Interviewer: How does a nanobody grip a surface where greasy side chains lie among charged ones and backbone groups that need hydrogen bonds? That is the problem at this site on the small CPxCG-related zinc finger protein from Bacillota.

The target sequence is: MSGCGSCSACGSGDKSQEYRNESGHSAVKCPLCDVEITFEKMPANRRIQCPECGTVIEIIPLLLN

The starting nanobody is: QVQLQESGGGLVQAGGSLRLSCAAAGRTDDIDGDGWFRQAPGKEREFVGTMDISYGLLYYADSVKGRFIISRDNAKNTVYLQMNSLKPEDTAVYYCAAGSYGSAKDSAYAYWGQGTQVTVSS

The two are predicted to dock like this:
């Protein structure tokens, strides 16, 4: 089964935790290809499309304790 | 109809800088992605970098990261590619493209400019 490096990564999802990178920008990592994706404002639907592989990522925002 | 027009190409010495512009006319609400690609003679077209305006995404090819900077003038619907520390291997025809989201894949873009030549001499 080529194309997926880890079934648990493919199986558990489309969600990624927002973090602040070293440059101070909001970012997530793509769960499929592990690229860092920066953004300046939270999308209204909390979804971002990976520029490398095209998968849709649900952003878990940084908030609350 | 979306119309893209590149400008700013030319001849520059190695180590120099050049800024390309991509002006968009007729842009609709569903076009949020802008991409830059280049093609050197005898080579396949390669991805340079992309911007998605809906959330301010920027993503660059490894070969240009740290040297090239994409920016946008919101009032003019114009995207820029600032190219610094230019090398002879950056010599290519540079294309801008527009589509629904910012992507490293040329198949994601429906609209393309005609291209502008950039030549870096040693």
């Amino acid at each position: 089964m080529s194309g997926c490096g880890s079934c648990s990564a493919c199986g558990s999802g489309d969600k990624s935790q927002e973090y602040r990178n070293e440059s101070g920008h909001s970012a997530v990592k793509c769960p499929l290809c592990d690229v860092e994706i920066t953004f300046e404002k939270m999308p209204a639907n909390r979804r971002i499309q990976c520029p490398e592989c095209g998968t849709v990522i649900e952003i878990i925002p940084l908030l609350l304790n | 109809q979306v119309q893209l027009q590149e400008s700013g190409g030319g001849l520059v010495q190695a180590g120099g800088s050049l800024r390309l512009s991509c002006a968009a006319a007729g842009r609709t609400d569903d076009i949020d992605g802008d991409g830059w690609f280049r093609q050197a003679p005898g080579k396949e077209r390669e991805f340079v970098g992309t911007m998605d305006i809906s959330y301010g995404l920027l993503y660059y090819a490894d070969s240009v990261k740290g040297r090239f900077i994409i920016s946008r003038d919101n009032a003019k619907n114009t995207v820029y590619l600032q190219m610094n520390s230019l090398k002879p291997e950056d010599t290519a025809v540079y294309y801008c493209a527009a589509g629904s989201y910012g992507s490293a894949k040329d198949s994601a873009y429906a609209y393309w400019g005609q291209g502008t030549q950039v030549t870096v001499s040693s």

Designer: Every structure and binding effect here is computed, not measured. Numbering runs sequentially along each chain, without an antibody scheme.

In the binder's CDR2 loop, Tyr55 hydrogen-bonds to the backbone of target Glu40 and Gln49 and rests on Pro43 and Ile48. Binder Leu57 meets target Ile37, Ile48 and Pro51, while Tyr59 lies against target Val35, Pro51 and Glu52. In CDR3, Tyr101 touches target Gln49, and Ala104 meets target Pro51 and Glu52.

Interviewer: Does the G56H+A104N variant lose affinity for the target?

Designer: Yes, predicted affinity is lost. Binder Gly56 grazes the target from Thr38 to Glu40, and Ala104 shares a backbone hydrogen bond with target Pro51. The variant has no reliable pose, so crowding by either larger side chain is only a guess. The starting design stays.

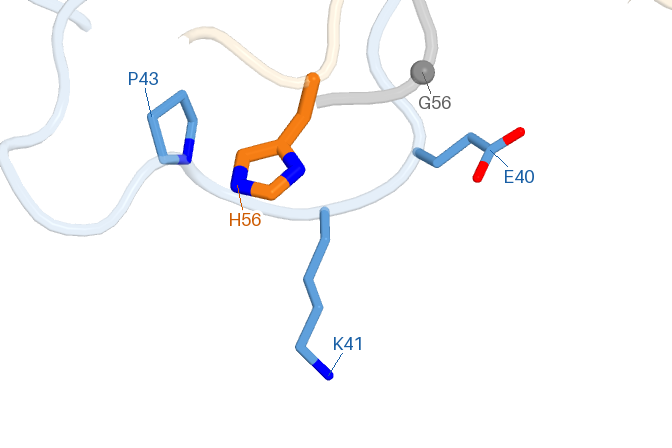
G56H near target Glu40, Lys41 and Pro43, with the old residue gray, the new one orange and the target's residues blue. These views use one predicted model apiece and draw its polar contacts as dashes; the text goes by what most predictions agree on, which may be fewer bonds.

Interviewer: What's the likely effect of Y55V+G102L?

Designer: Likely a gain in binding, and it becomes the running best. Val55 gives up target Ile48 and Gln49 but adds packing and a backbone bond with Lys41. Leu102 covers target Pro51, which glycine hardly reaches. Binder Leu57 trades target Pro51 for Phe39, and framework Lys65 gains a salt bridge to target Glu36. This step cannot credit either change alone.

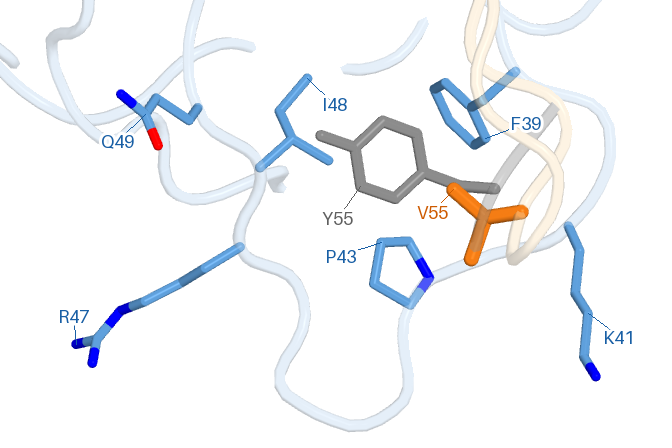
Y55V among target Lys41, Pro43, Ile48 and Gln49.

Interviewer: Suppose S54F+V55A were present. Would this become a poorer binder?

Designer: Yes, a far poorer one is predicted, with no dependable pose. Ser54 only brushes target Lys41, while Val55 packs against Lys41 and Pro43. Added bulk at one position or lost packing at the other could be responsible.

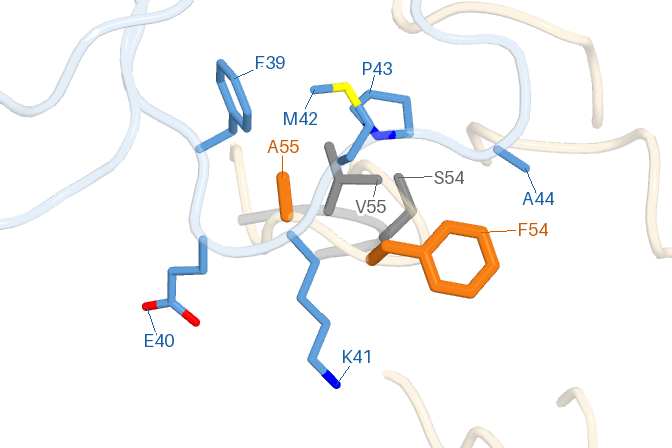
S54F+V55A beside the target stretch from Phe39 to Ala44.

Interviewer: Does K105H cost us anything in binding?

Designer: No, it gains predicted binding and is carried forward. Lys105 scarcely contacts target Pro51 and Glu52, whereas His105 hydrogen-bonds to the Glu52 backbone. A compact ring with a well-placed polar group may be worth more here than a flexible positive charge.

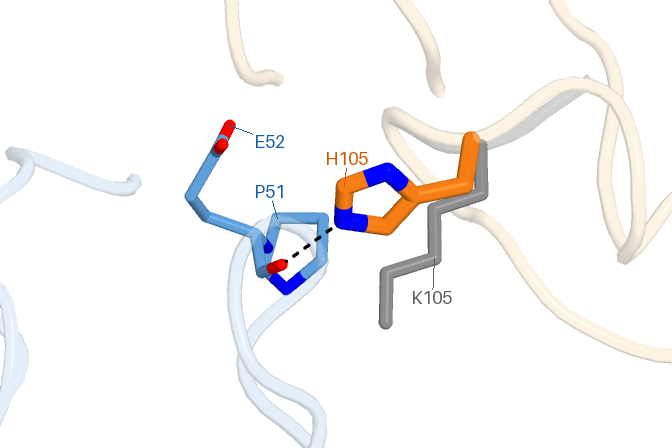
K105H beside target Pro51 and Glu52.

Interviewer: Is the interaction likely to be reinforced by L58W+L102V?

Designer: No, likely badly undermined. Trp58 keeps the backbone bond to target Thr38 and adds packing with His25, Thr38 and Glu40, while Val102 still touches target Pro51. However, binder Val55 loses its packing against target Lys41, and Leu57 loses target Phe39. The new contacts may come at the expense of better ones.

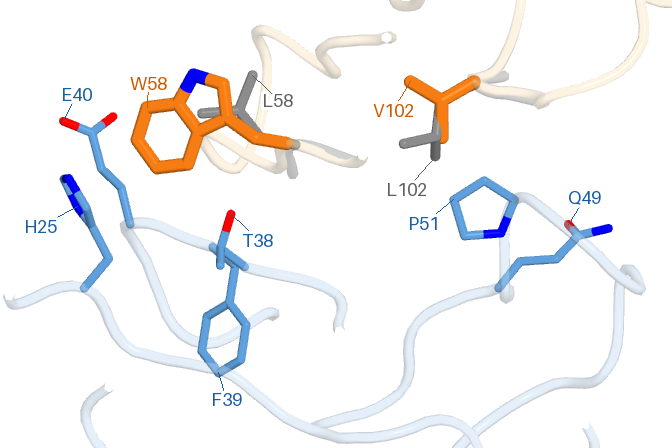
L58W+L102V with target His25, Thr38, Glu40 and Pro51.

Interviewer: Does the L57I+Y101F variant lose affinity?

Designer: Yes, modelled affinity falls. Phe101 meets target Gln49 as tyrosine does. Leu57 reaches target Ile37, Phe39 and Ile48, but Ile57 keeps only Ile48, and the Lys65 salt bridge goes. That points toward binder position 57 without isolating it.

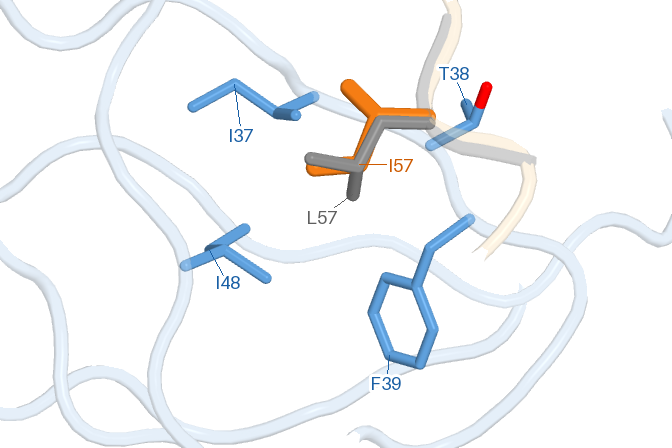
L57I facing target Ile37, Phe39 and Ile48.

Interviewer: What's the likely effect of V55Y+L102F?

Designer: Likely a gain in binding, and both changes join the running best. Tyr55 keeps valine's contacts, adds packing against target Met42 and hydrogen-bonds to the backbone of Ala44. Phe102 spans target Ile37 as well as Pro51. Either ring's longer reach could explain the gain.

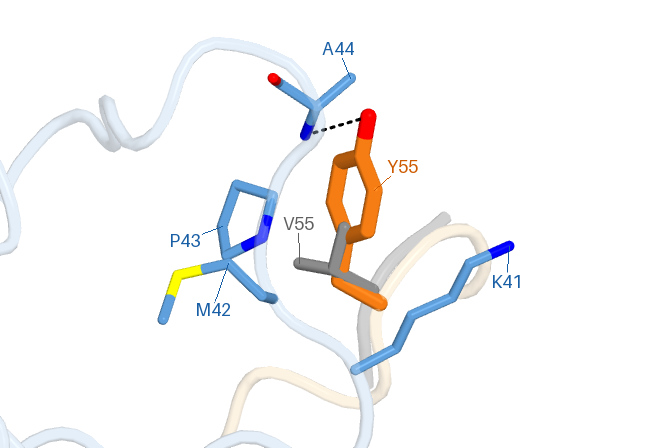
V55Y beside target Lys41, Met42, Pro43 and Ala44.

Interviewer: Suppose L57I were present alone. Would binding be poorer?

Designer: Yes, it is predicted to be poorer. Ile57 holds target Phe39 and Ile48, but both it and binder Phe102 lose target Ile37. Isoleucine is as greasy as leucine but branches nearer the backbone, so shape appears to matter in this patch.

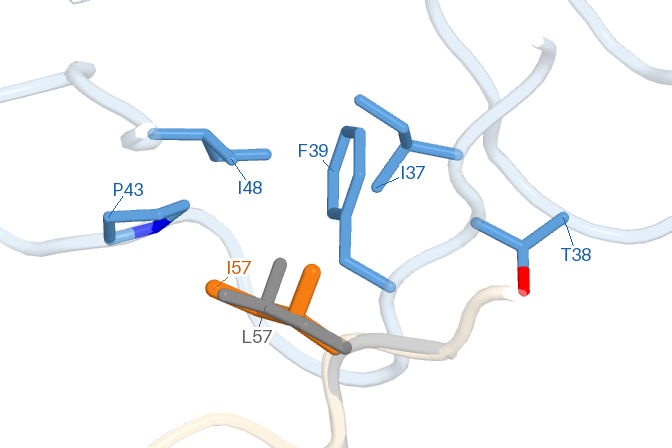
L57I with target Ile37, Phe39, Pro43 and Ile48.

Interviewer: Does Y55E+L58I cost us anything?

Designer: Yes, a great deal of predicted binding is lost. Both positions keep their backbone-to-backbone bonds, but Glu55 loses packing with target Lys41 and Met42, plus the Ala44 bond. A carboxylate probably replaces an aromatic face poorly, though Ile58 may contribute.

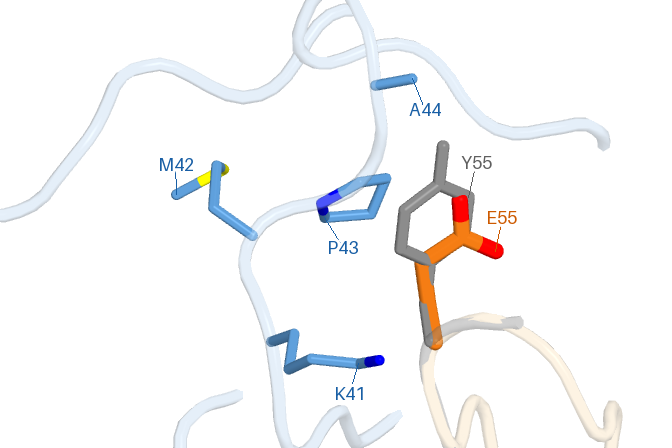
Y55E beside the target loop from Lys41 to Ala44.

Interviewer: Is the interaction likely to be reinforced by L57D+Y59F?

Designer: No, likely severely undermined, and no trustworthy pose emerges. Asp57 would bring a charge into the target's hydrophobic patch, where shedding water is costly. Phe59 lacks the hydroxyl available for tyrosine's hydrogen bond to target Glu52. Either could hurt.

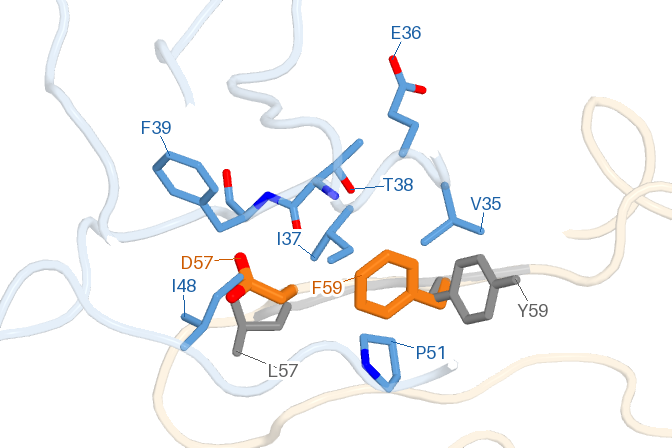
L57D+Y59F laid onto the earlier design's pose, near target Val35, Ile37, Phe39, Ile48 and Pro51.

Interviewer: Does the Y55W+L57N variant lose affinity?

Designer: Yes, computed affinity drops steeply, and the binder cannot be placed with confidence. Tryptophan may not fit the target loop around Pro43 as tyrosine does, and polar Asn57 seems ill suited to leucine's greasy partners.

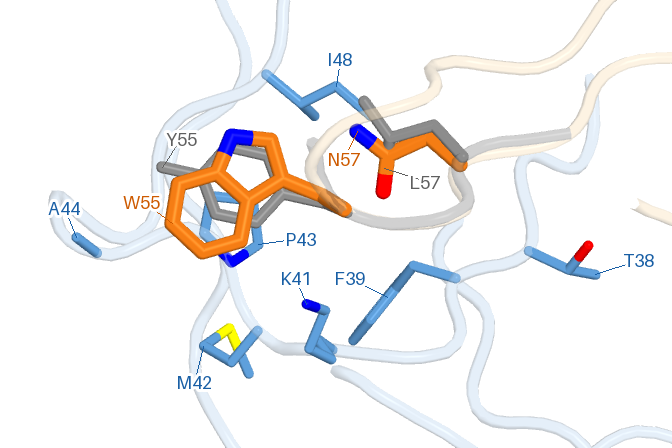
Y55W+L57N with target Phe39, Met42, Pro43 and Ile48.

Interviewer: What's the likely effect of Y59S+S103Y?

Designer: Likely a large loss in binding, with an uncertain pose. Ser59 removes the ring lying against target Val35, Pro51 and Glu52, while Tyr103 adds bulk where serine just skims target Pro51. Lost packing and crowding are both plausible.

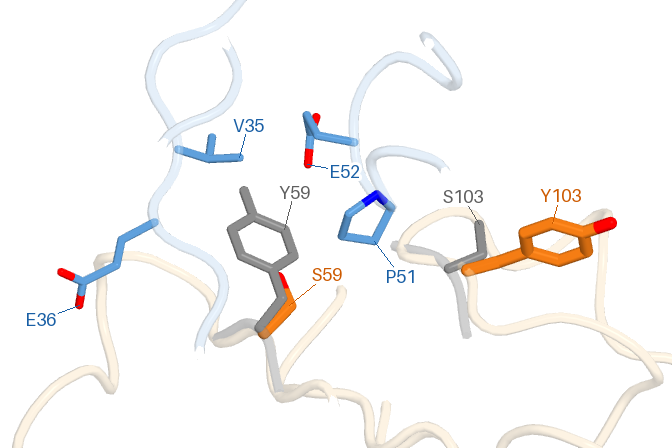
Y59S+S103Y laid onto the earlier design's pose, near target Val35, Pro51 and Glu52.

Interviewer: Suppose T50G were present. Would this be a poorer binder?

Designer: Yes, a poorer one in the prediction. Binder Thr50 makes only glancing contact with target Pro51, and glycine makes no steady contact. Yet Tyr55 loses its packing with target Lys41 and its Ala44 bond, and Phe102 loses target Ile37. Threonine may support the binding loops indirectly.

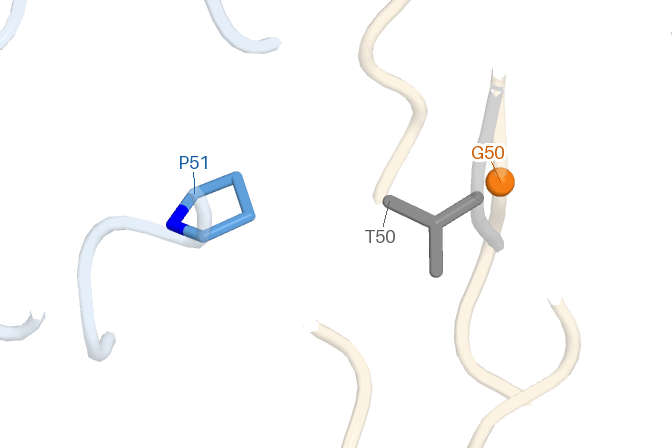
T50G near target Pro51.

Interviewer: Does Y59M cost us anything in binding?

Designer: Yes, the predicted loss is large. Met59 leaves tyrosine's three partners for target Pro31, and the pose shifts. The hydrogen bond to target Ala44 and the salt bridge to Glu36 also go, suggesting that Tyr59 helps position the whole binder.

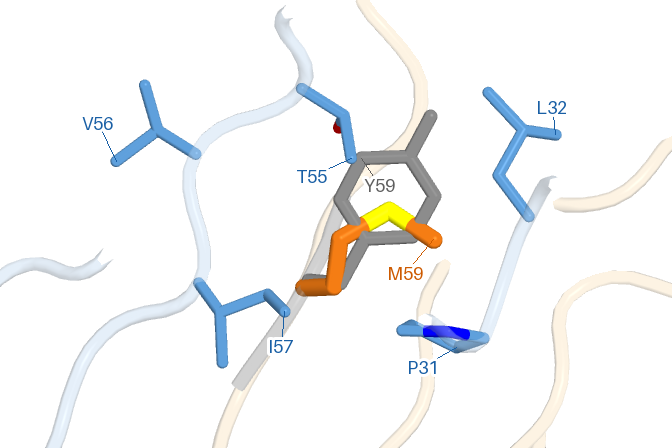
Y59M with the old binder laid onto the new pose, near target Pro31, Leu32 and Val56.

Interviewer: Is the interaction likely to be reinforced by F102L?

Designer: No, likely left about as is, so Phe102 stays. Leu102 keeps target Pro51 but loses Ile37, and binder Tyr55 loses packing with target Lys41. Covering Pro51 seems sufficient. By inference, the V55Y+L102F gain owes more to tyrosine, and the Y55V+G102L gain more to leucine.

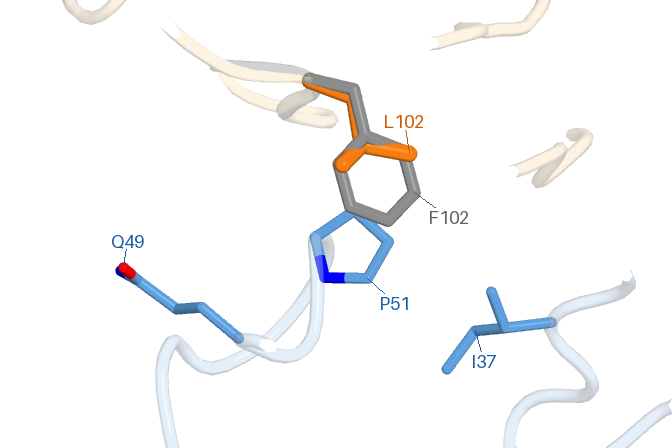
F102L beside target Ile37, Gln49 and Pro51.

Interviewer: Does the L57I+Y59F variant lose affinity?

Designer: Yes, affinity is expected to fall. Phe59 retains tyrosine's packing but loses the hydrogen bond to target Glu52, and binder Ala104 stops packing there. Ile57 and Phe102 lose target Ile37. Since L57I is unfavorable alone, the hydroxyl's worth remains unclear.

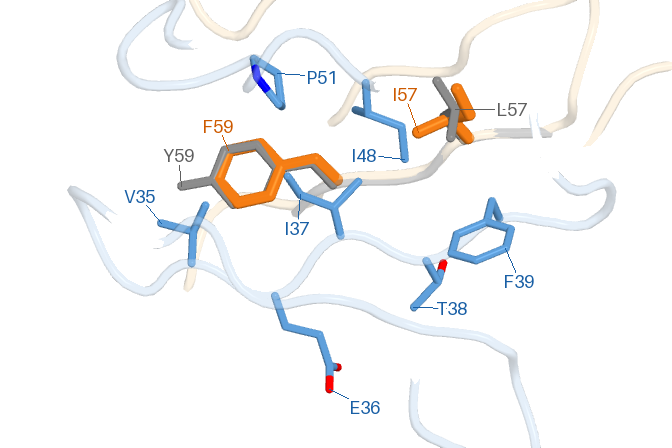
L57I+Y59F with target Val35, Ile37, Phe39, Ile48 and Pro51.

Interviewer: What's the likely effect of Y55G+L58F?

Designer: Likely a heavy loss in binding. Gly55 keeps only a faint contact with target Glu40, giving up tyrosine's hold on that loop. Phe58 retains the backbone bond to target Thr38 and adds packing with Glu40, which apparently cannot compensate.

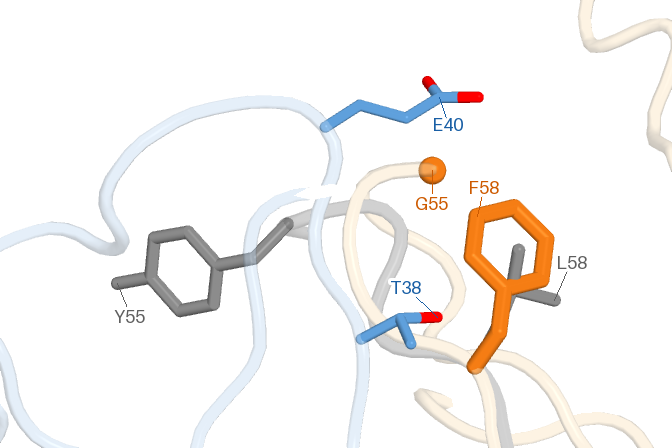
Y55G+L58F with the old binder laid onto the new pose, near target Thr38 and Glu40.

Interviewer: Suppose A104Y were present. Would binding be poorer?

Designer: Yes, far poorer by prediction, with no reliable pose. Ala104 sits close enough to bond with the backbone of target Pro51 and pack against Glu52. There is probably little room for a ring, which also fits the earlier loss involving Asn104.

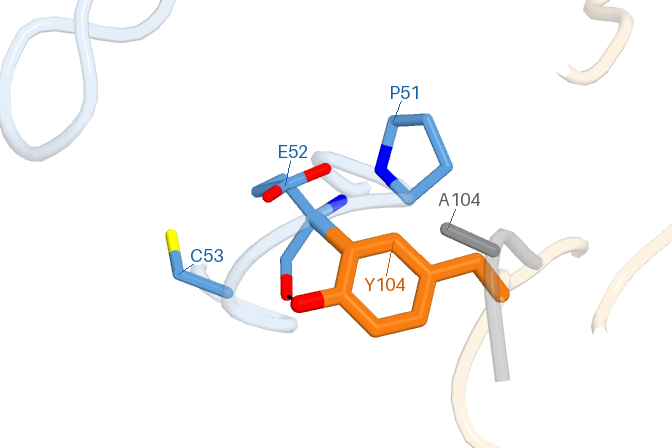
A104Y beside target Pro51, Glu52 and Cys53.

Interviewer: Does I53W+F102L cost us anything?

Designer: No real cost; predicted binding holds, and the running best stays. Neither residue at binder position 53 steadily contacts the target. Leu102 again loses target Ile37, and binder Arg72 gains a salt bridge to target Glu40 without evident net benefit.

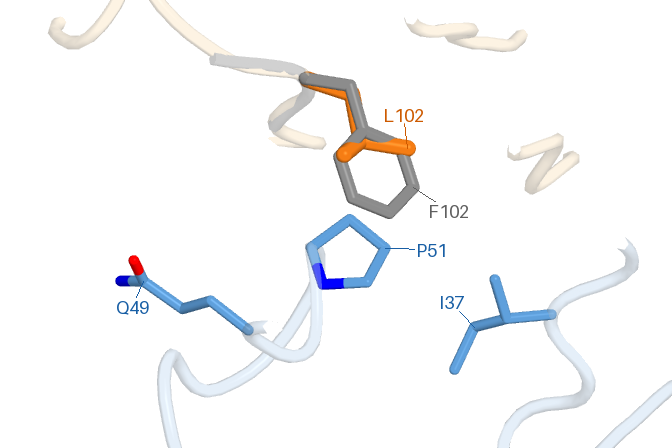
F102L with target Ile37, Gln49 and Pro51.

Interviewer: Which design is best overall?

Designer: The one from the V55Y+L102F step. Tyr55 is restored, so it differs from the start only by G102F+K105H. Its predicted binding is far better, and its interface is modelled with confidence.

Its sequence is: QVQLQESGGGLVQAGGSLRLSCAAAGRTDDIDGDGWFRQAPGKEREFVGTMDISYGLLYYADSVKGRFIISRDNAKNTVYLQMNSLKPEDTAVYYCAAGSYFSAHDSAYAYWGQGTQVTVSS

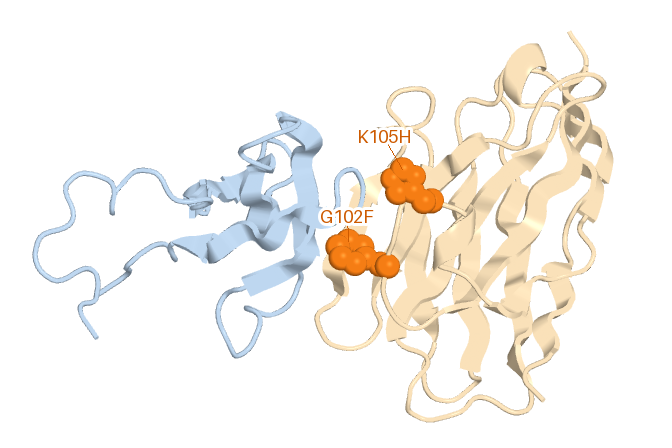
The final complex, with the target pale blue, the binder pale orange and the side chains that differ from the start as orange spheres.

Interviewer: What does this target want from a binder?

Designer: The predictions favor three CDR2 anchors. Tyr55 lies along the target loop from Glu40 to Ala44, Leu57 fits target Ile37, Phe39 and Ile48, and Tyr59 covers target Val35, Pro51 and Glu52. Around them, the binder's Leu58 pairs backbones with target Thr38, Lys65 bridges to target Glu36, and Thr50 seems to lend support.

In CDR3, they favor leucine or phenylalanine at 102 over target Pro51, a small alanine at 104, and histidine at 105 bonding to the target's Glu52 backbone. They argue against isoleucine or polar residues at 57, losing the ring at 59, glycine at 50 and bulk at 104. Tiny or acidic residues at 55 and replacements for Leu58 also look unfavorable, although that evidence comes only from paired changes.